Q: The target is a KTSC domain-containing protein from Methylobacterium.

Target sequence: MPKTVTVTLSTPIEGHGAPITQLVFRPPVWRDILPVGEPFTVHRSADGVYFYADNAEAFSHYLETCLVEPAEYSLVESQVGPADTIKAKEVIRDFFIPAAPEGGGSTTSQTSSSSSAAGSPPV

Starting minibinder: HEPATPAEQRLFFIVYRVVMRVFRERGILSEELPQRVIGKTAREVEEKGLSDEEIADFTRRLLQ

Computed backbone of the complex, before any changes:
Amino acid sequence: MPKTVTVTLSTPIEGHGAPITQLVFRPPVWRDILPVGEPFTVHRSADGVYFYADNAEAFSHYLETCLVEPAEYSLVESQVGPADTIKAKEVIRDFFIPAAPEGGGSTTSQTSSSSSAAGSPPV
Amino acid sequence: HEPATPAEQRLFFIVYRVVMRVFRERGILSEELPQRVIGKTAREVEEKGLSDEEIADFTRRLLQ
């Protein structure tokens, strides 16, 4: 069962009946990812400072295609303000951040020791 | 600027997760502040090899 993430809205928005108080996102799957790729890239400045650059078109795509609740994206797109937009973008970005290795030692074998592309774009 | 290498990306992801944990603990919502904090913290981690708790402590000091 795919893990969804819930964003509690700081400012509830109007639904067709009761107010909408939260957004629910699912992780993207292959069909969602192939058209636009990663929503951000990691860079290093000449001074050695790390930063990430968001791709606004990709974020717009993922915010729409990964939204589970409410079912109607137009309600979200027309009413959600800046603070809750930051929250939602963090959820989308987190889907593309590899999780830390889990404790429990359930690894059976390592597939490769030095595959250089393994930690790059999400699949 | 230059795209990060795979090793640099792995470092970035570690720092990002810890820094954003601190931001969530403090309820700070900002587009730009995490960028600055992650950038400074990742450079510190690269130079000194900080643990997750040291990254968190460094982040908290930058947020004072």

A: All structures and binding effects here are computed predictions, not experimental measurements.

Q: What happens when binder glutamate 2 changes to arginine?

A: Predicted affinity increases, and this mutant becomes the running best. Either loop residue forms a backbone hydrogen bond with target Arg44, but arginine also rests against it. That added contact may outweigh the cost of bringing like charges together.

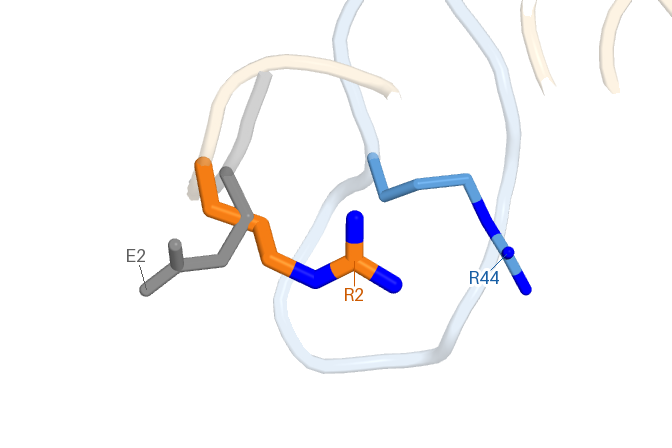
Glutamate 2 to arginine beside target Arg44, with the old side chain gray, the new one orange and the target blue. In every panel, a dashed line is a polar contact in that particular model; the description keeps to bonds found in a majority of the models.

Q: What about arginine 17 to aspartate, in the binder's first helix?

A: This is expected to hurt, so arginine stays. It reaches target Ala100, whereas the short, acidic aspartate finds no lasting partner. Binder Tyr16 also loses its hydrogen bond to target Arg93, suggesting that the effect spreads to a neighbor.

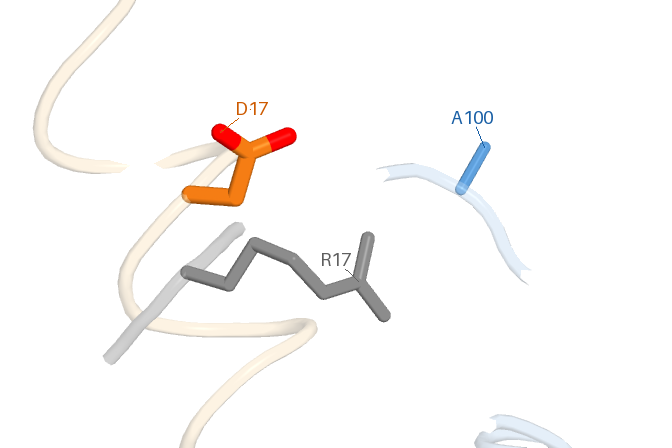
Arginine 17 to aspartate, with target Ala100.

Q: Suppose the binder takes glutamine 9 to leucine, phenylalanine 13 to isoleucine and glycine 39 to methionine together?

A: Predicted affinity decreases sharply, and the mutant is dropped. In the first helix, Phe13 lies against target Phe40, Ile97 and Pro98, while isoleucine keeps only Pro98. Leu9 preserves contact with target Val42, and Met39, in the second helix, settles against target Val49. Poorer hydrophobic coverage at position 13 is a plausible cause, though the three effects cannot be separated.

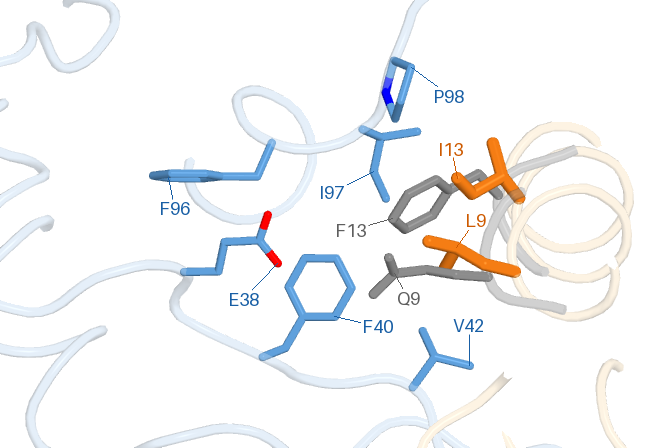
Phenylalanine 13 to isoleucine and glutamine 9 to leucine, with target Phe40, Val42, Ile97 and Pro98.

Q: And binder phenylalanine 13 to leucine alone?

A: The substitution is expected to hurt, so Phe13 remains. Leucine still meets target Phe40 and Pro98 but misses Ile97. Being hydrophobic seems insufficient here: the broader aromatic ring probably spans the patch better.

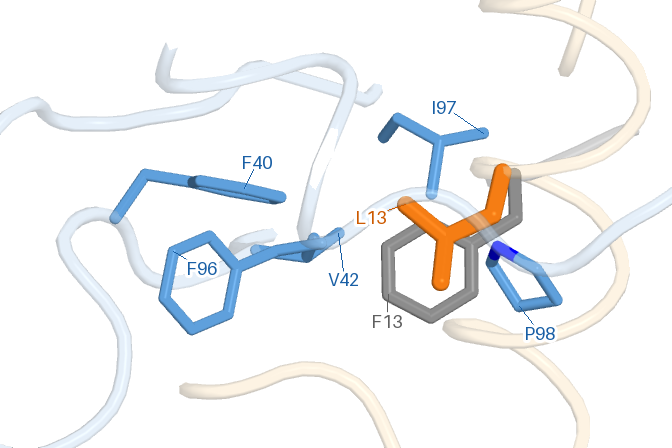
Phenylalanine 13 to leucine, with target Phe40, Ile97 and Pro98.

Q: How does the binder fare with glutamate 8 to aspartate, phenylalanine 12 to leucine and glutamine 35 to tyrosine?

A: There is a large decrease in predicted affinity, and none is kept. In the first helix, Asp8 retains the salt bridge to target Arg44, but Leu12 lacks phenylalanine's contact with target Tyr52. In the second, Tyr35 gives up target Phe51 and a hydrogen bond to the Tyr52 backbone, bonding instead to Asp54 and Arg93. Binder Tyr16 switches its hydrogen bond from target Arg93 to Asp94. The new bonds apparently fail to repay the losses.

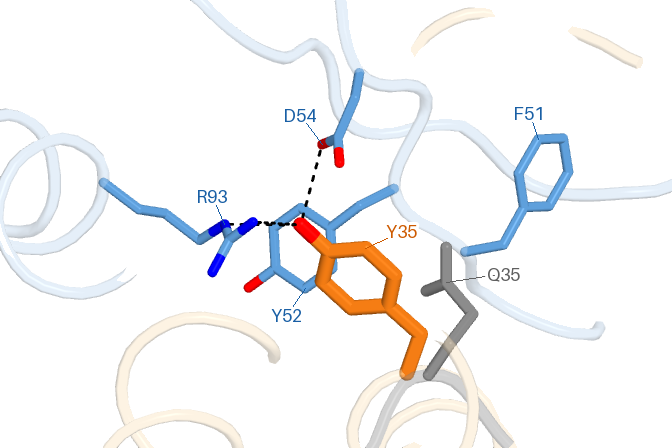
Glutamine 35 to tyrosine, with target Phe51, Tyr52, Asp54 and Arg93.

Q: What does arginine 36 to isoleucine do in the binder's second helix?

A: Predicted affinity is essentially unchanged, and the running best stands. Neither residue holds a steady contact with the target. Binder Arg43 picks up target Gly48 and Val49 while binder Gln35 leaves target Phe51, changes that may offset each other.

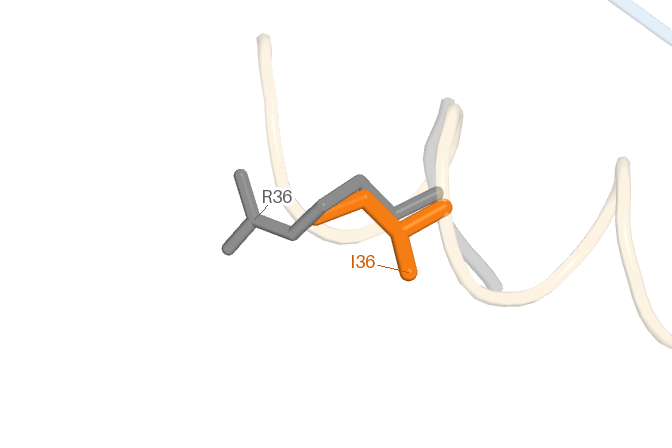
Arginine 36 to isoleucine, with no target residue near enough to draw.

Q: And proline 3 to leucine, in the binder's opening loop?

A: It is expected to make little difference and is not adopted. Proline only grazes target Val42 and His43, while leucine lies against Thr41 and His43. Closer contact does not always bring a predicted benefit.

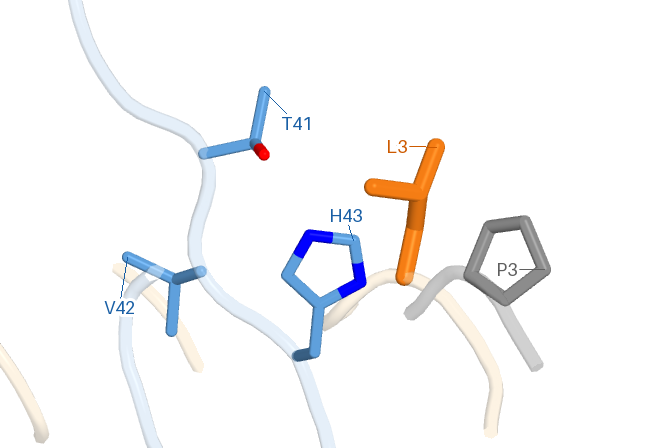
Proline 3 to leucine, with target Thr41, Val42 and His43.

Q: What comes of binder glutamine 9 to arginine, glutamine 35 to asparagine and arginine 43 to glutamine?

A: Together they are expected to help, and all three join Arg2 in the running best. Arg9 adds a salt bridge to target Glu38 while still touching Val42. The shorter Asn35 keeps glutamine's contacts with target Phe51 and Tyr52, including the bond to the Tyr52 backbone. Further along the second helix, Gln43 preserves a hydrogen bond to the backbone of target Asp47 and adds contact with Gly48 and Val49. Binder Phe12 also gains target Phe51, and binder Phe13 gains target Val42. The new charge pair and a snugger fit may both contribute, but no single substitution can take the credit.

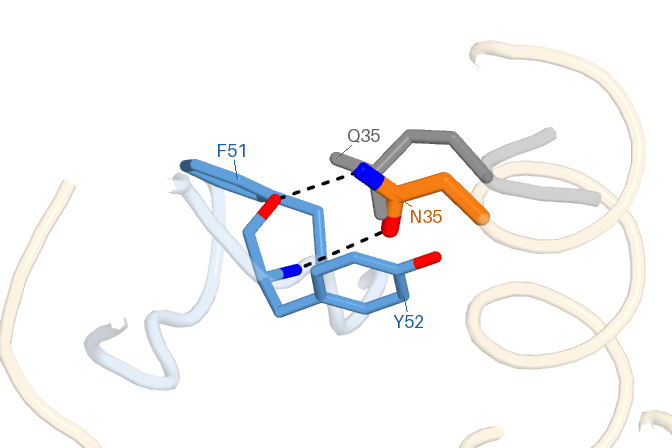
Glutamine 35 to asparagine, with target Phe51 and Tyr52.

Q: How about binder proline 3 to alanine?

A: Predicted affinity stays level, and proline is retained. Both residues merely brush target Val42 and His43. Together with the leucine result, this suggests a tolerant position.

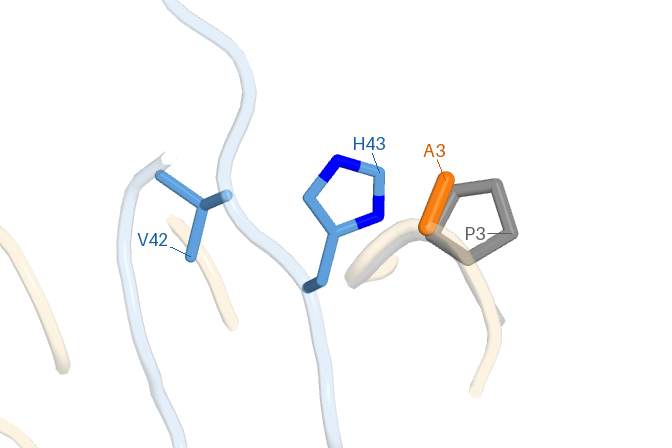
Proline 3 to alanine, with target Val42 and His43.

Q: What follows from arginine 21 to histidine, in the binder's first helix?

A: Predicted affinity increases, so His21 enters the running best. Neither residue engages the target consistently. In the loop after this helix, binder Leu29 gains contact with target Ile86, so the effect may be indirect, but the contacts at position 21 do not explain it.

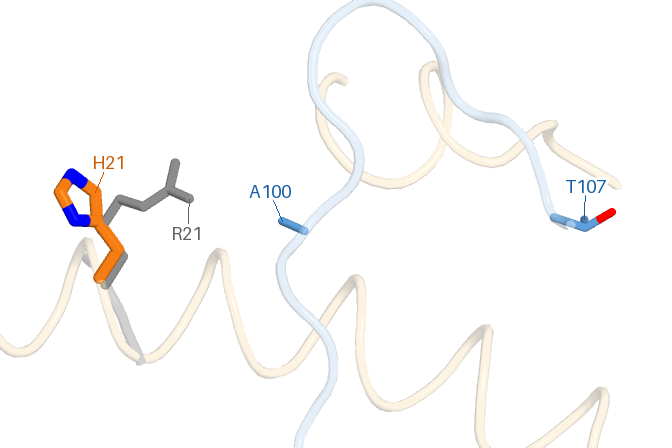
Arginine 21 to histidine, with target Ala100 and Thr107.

Q: What if the binder combines arginine 10 to alanine, proline 34 to leucine and lysine 40 to tyrosine?

A: That combination is expected to hurt and is set aside. Position 10, in the first helix, has no stable target contact either way. In the second, position 34 still skims target Tyr52, and Tyr40 meets target Val49 more fully than lysine does. However, the binder shifts: its Phe12, Phe13 and Ile14 lose target Phe51, Val42 and Pro101, respectively. Those losses may outweigh gains such as a salt bridge from binder Glu31 to target Arg93.

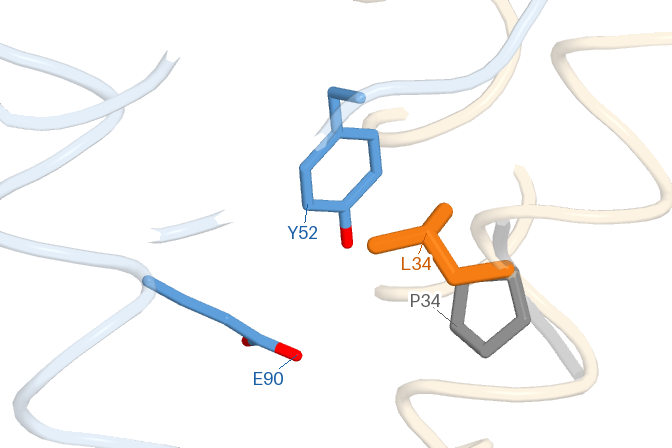
Proline 34 to leucine, with target Tyr52 and Glu90.

Q: And binder arginine 17 to alanine, glutamate 31 to arginine and glutamate 46 to glutamine?

A: Predicted affinity decreases greatly, leaving the running best in place. There, Arg17 forms a salt bridge with target Asp94 and hydrogen bonds to the backbone of Asp94, Ile97 and Pro98; alanine only touches Ala100. Reversing the charge at loop position 31 removes a salt bridge to target Lys89. Gln46, in the second helix, hydrogen bonds to target Arg44 but cannot pair charges with it. Each substitution costs a salt bridge, so the blame may be shared.

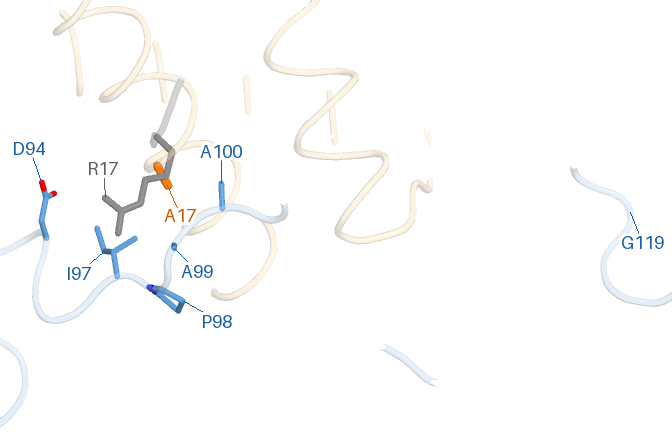
Arginine 17 to alanine, with target Asp94, Ile97, Pro98 and Ala100.

Q: What is the outcome of binder phenylalanine 12 to alanine, tyrosine 16 to glutamate and glycine 39 to valine?

A: This mutant is expected to hurt badly and is discarded. In the running best, Phe12 nestles among target Val42, Tyr50, Phe51 and Tyr52, Tyr16 meets target Tyr52, Arg93 and Ile97, and Gly39 grazes target Val49 and Tyr50. The mutant cannot be placed reliably, so its contacts are unknown. Removing both rings plausibly strips out the center of the interface.

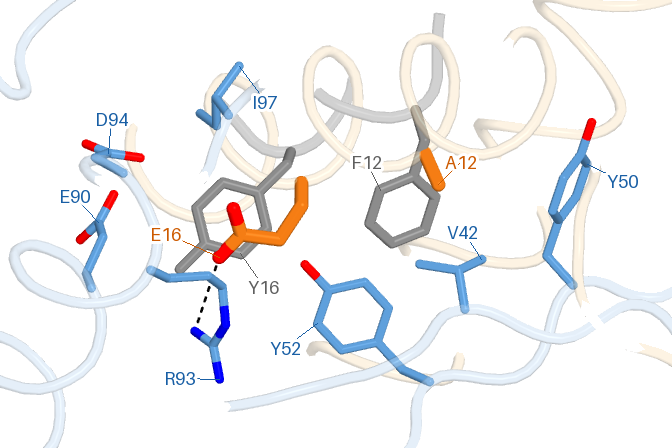
Tyrosine 16 to glutamate and phenylalanine 12 to alanine, with target Val42, Tyr50, Tyr52, Arg93 and Ile97.

Q: What about changing binder arginine 2 to glutamate, the original residue?

A: Little change in affinity is predicted, and Arg2 stays. The backbone bond to target Arg44 survives, while arginine's extra contact and like-charge pairing disappear. Binder Glu46 loses its salt bridge to target Arg44, and binder Glu8 gains a hydrogen bond to target Tyr50. Arginine's earlier advantage may therefore depend on the surrounding sequence.

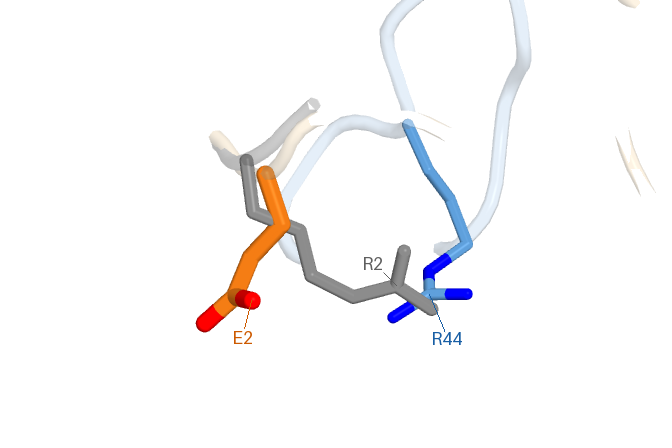
Arginine 2 to glutamate, with target Arg44.

Q: How does binder tyrosine 16 to glutamate do by itself?

A: Predicted affinity decreases steeply, so tyrosine is kept. Glutamate touches target Ile97 but loses Tyr52 and Arg93, including the hydrogen bond to the latter. Binder Arg17 also loses its bond to the backbone of target Asp94. The site appears to need a broad ring with a polar tip, and a negative charge near Asp94 may add to the cost.

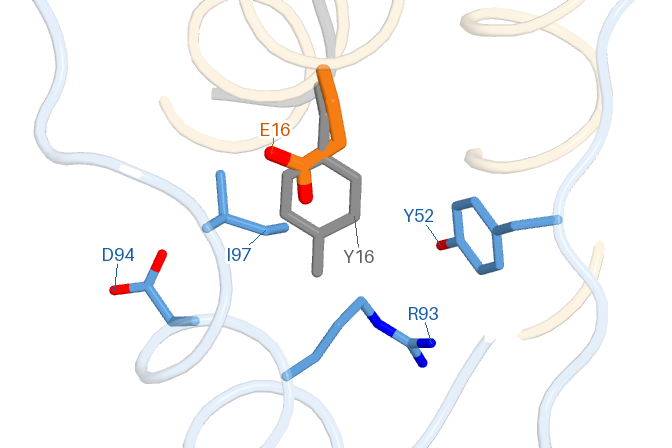
Tyrosine 16 to glutamate, with target Tyr52, Arg93, Asp94 and Ile97.

Q: And binder phenylalanine 12 to alanine, phenylalanine 13 to methionine and isoleucine 38 to asparagine?

A: These are expected to hurt severely, and none carries forward. The original rings cover a target surface including Phe40, Val42, Tyr50, Tyr52 and Ile97, while Ile38, in the second helix, lightly touches target Tyr52. No trustworthy bound arrangement emerges for the mutant. Lost hydrophobic bulk is a likely cause, though its effect cannot be assigned to one position.

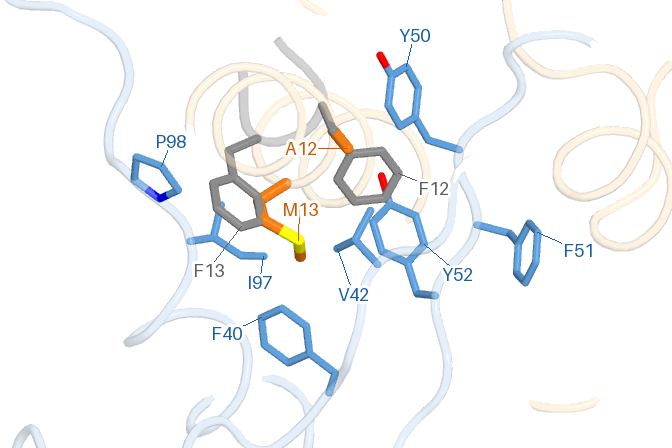
Phenylalanine 13 to methionine and phenylalanine 12 to alanine, with target Phe40, Val42, Tyr50, Tyr52 and Ile97.

Q: What does aspartate 52 to asparagine do in the binder's third helix?

A: Predicted affinity decreases, and aspartate remains. Its faint contact with target Pro101 disappears. Elsewhere, binder Ile14 loses target Pro101, and binder Arg17 loses its salt bridge to target Asp94. The acidic side chain may help position those residues, since its own contact explains little.

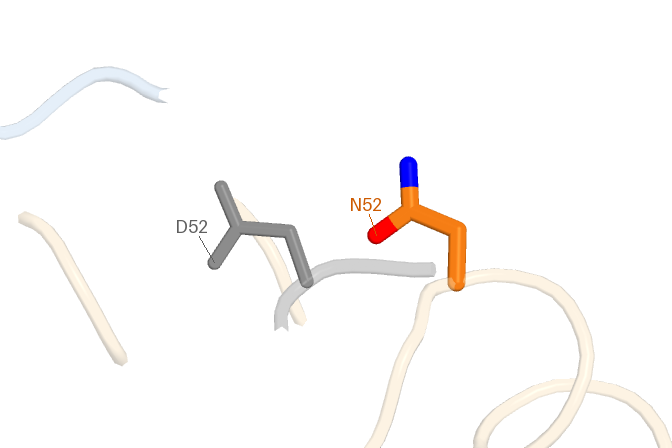
Aspartate 52 to asparagine, with the old binder overlaid on the new pose and no target residue near enough to draw.

Q: How about alanine 42 to isoleucine, in the binder's second helix?

A: It is expected to hurt, so the running best holds. Both residues contact target Tyr50, but with isoleucine, binder Phe12, Phe13 and Ile14 lose target Phe51, Val42 and Pro101, respectively. The bulkier, branched side chain may disturb how the first helix sits.

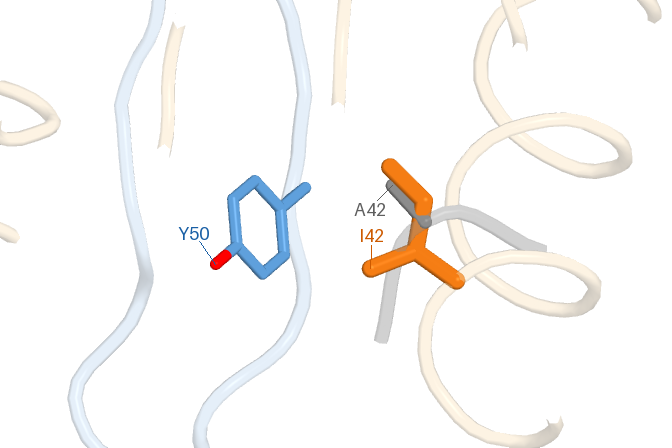
Alanine 42 to isoleucine, with target Tyr50.

Q: What happens with binder proline 3 to leucine, asparagine 35 to valine and glutamate 53 to histidine?

A: Predicted affinity decreases, and the mutant is not kept. Val35 still touches target Phe51 and Tyr52, but its nonpolar side chain cannot hydrogen bond to the Tyr52 backbone. Leu3 reaches target Thr41, and His53, in the third helix, loses a glancing contact with target Gly103. The missing hydrogen bond is a reasonable suspect, though it is not isolated.

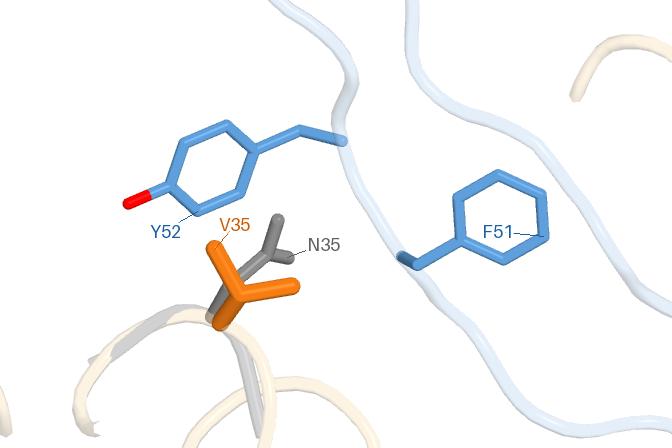
Asparagine 35 to valine, with target Phe51 and Tyr52.

Q: Which design is best overall?

A: It is the binder carrying glutamate 2 to arginine, glutamine 9 to arginine, arginine 21 to histidine, glutamine 35 to asparagine and arginine 43 to glutamine. Its predicted affinity is far above that of the start, and its interface is modelled with confidence.

Its sequence: HRPATPAERRLFFIVYRVVMHVFRERGILSEELPNRVIGKTAQEVEEKGLSDEEIADFTRRLLQ

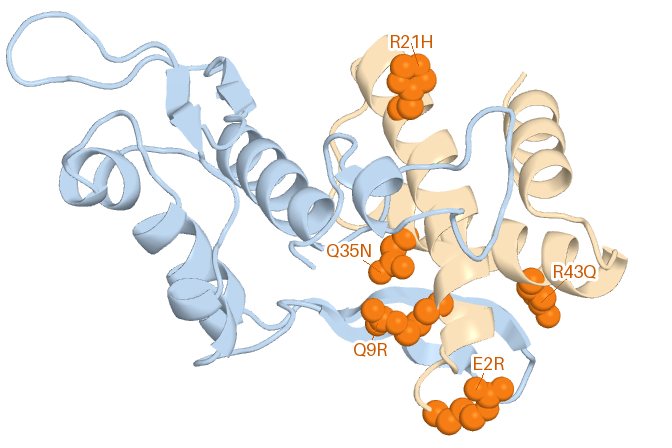
The whole final complex, with the target pale blue, the binder pale orange and side chains that differ from the start as orange spheres.

Q: So what does this target want from a binder?

A: The predictions favor an aromatic center on the binder's first helix: Phe12 against target Val42, Tyr50 and Tyr52, Phe13 across target Phe40, Ile97 and Pro98, and Tyr16 against target Tyr52 and Arg93. Single substitutions support Phe13 and Tyr16, while the case for Phe12 rests on combined mutants.

Around that center, they favor a long, positive Arg17 near target Asp94, a small Ala42 against target Tyr50, and an amide at position 35 that bonds to the backbone of target Tyr52. Binder Arg9, Glu31 and Glu46 complement target Glu38, Lys89 and Arg44, and binder Gln43 fits the target's Asp47 to Val49 stretch, though none is assessed alone. Binder His21 and Asp52 are also preferred, perhaps for indirect reasons, while positions 3 and 36 tolerate the single changes tried.

The predictions argue against shrinking the central rings, placing acids at binder position 16 or 17, adding bulk at 42, or giving up the surrounding salt bridges together.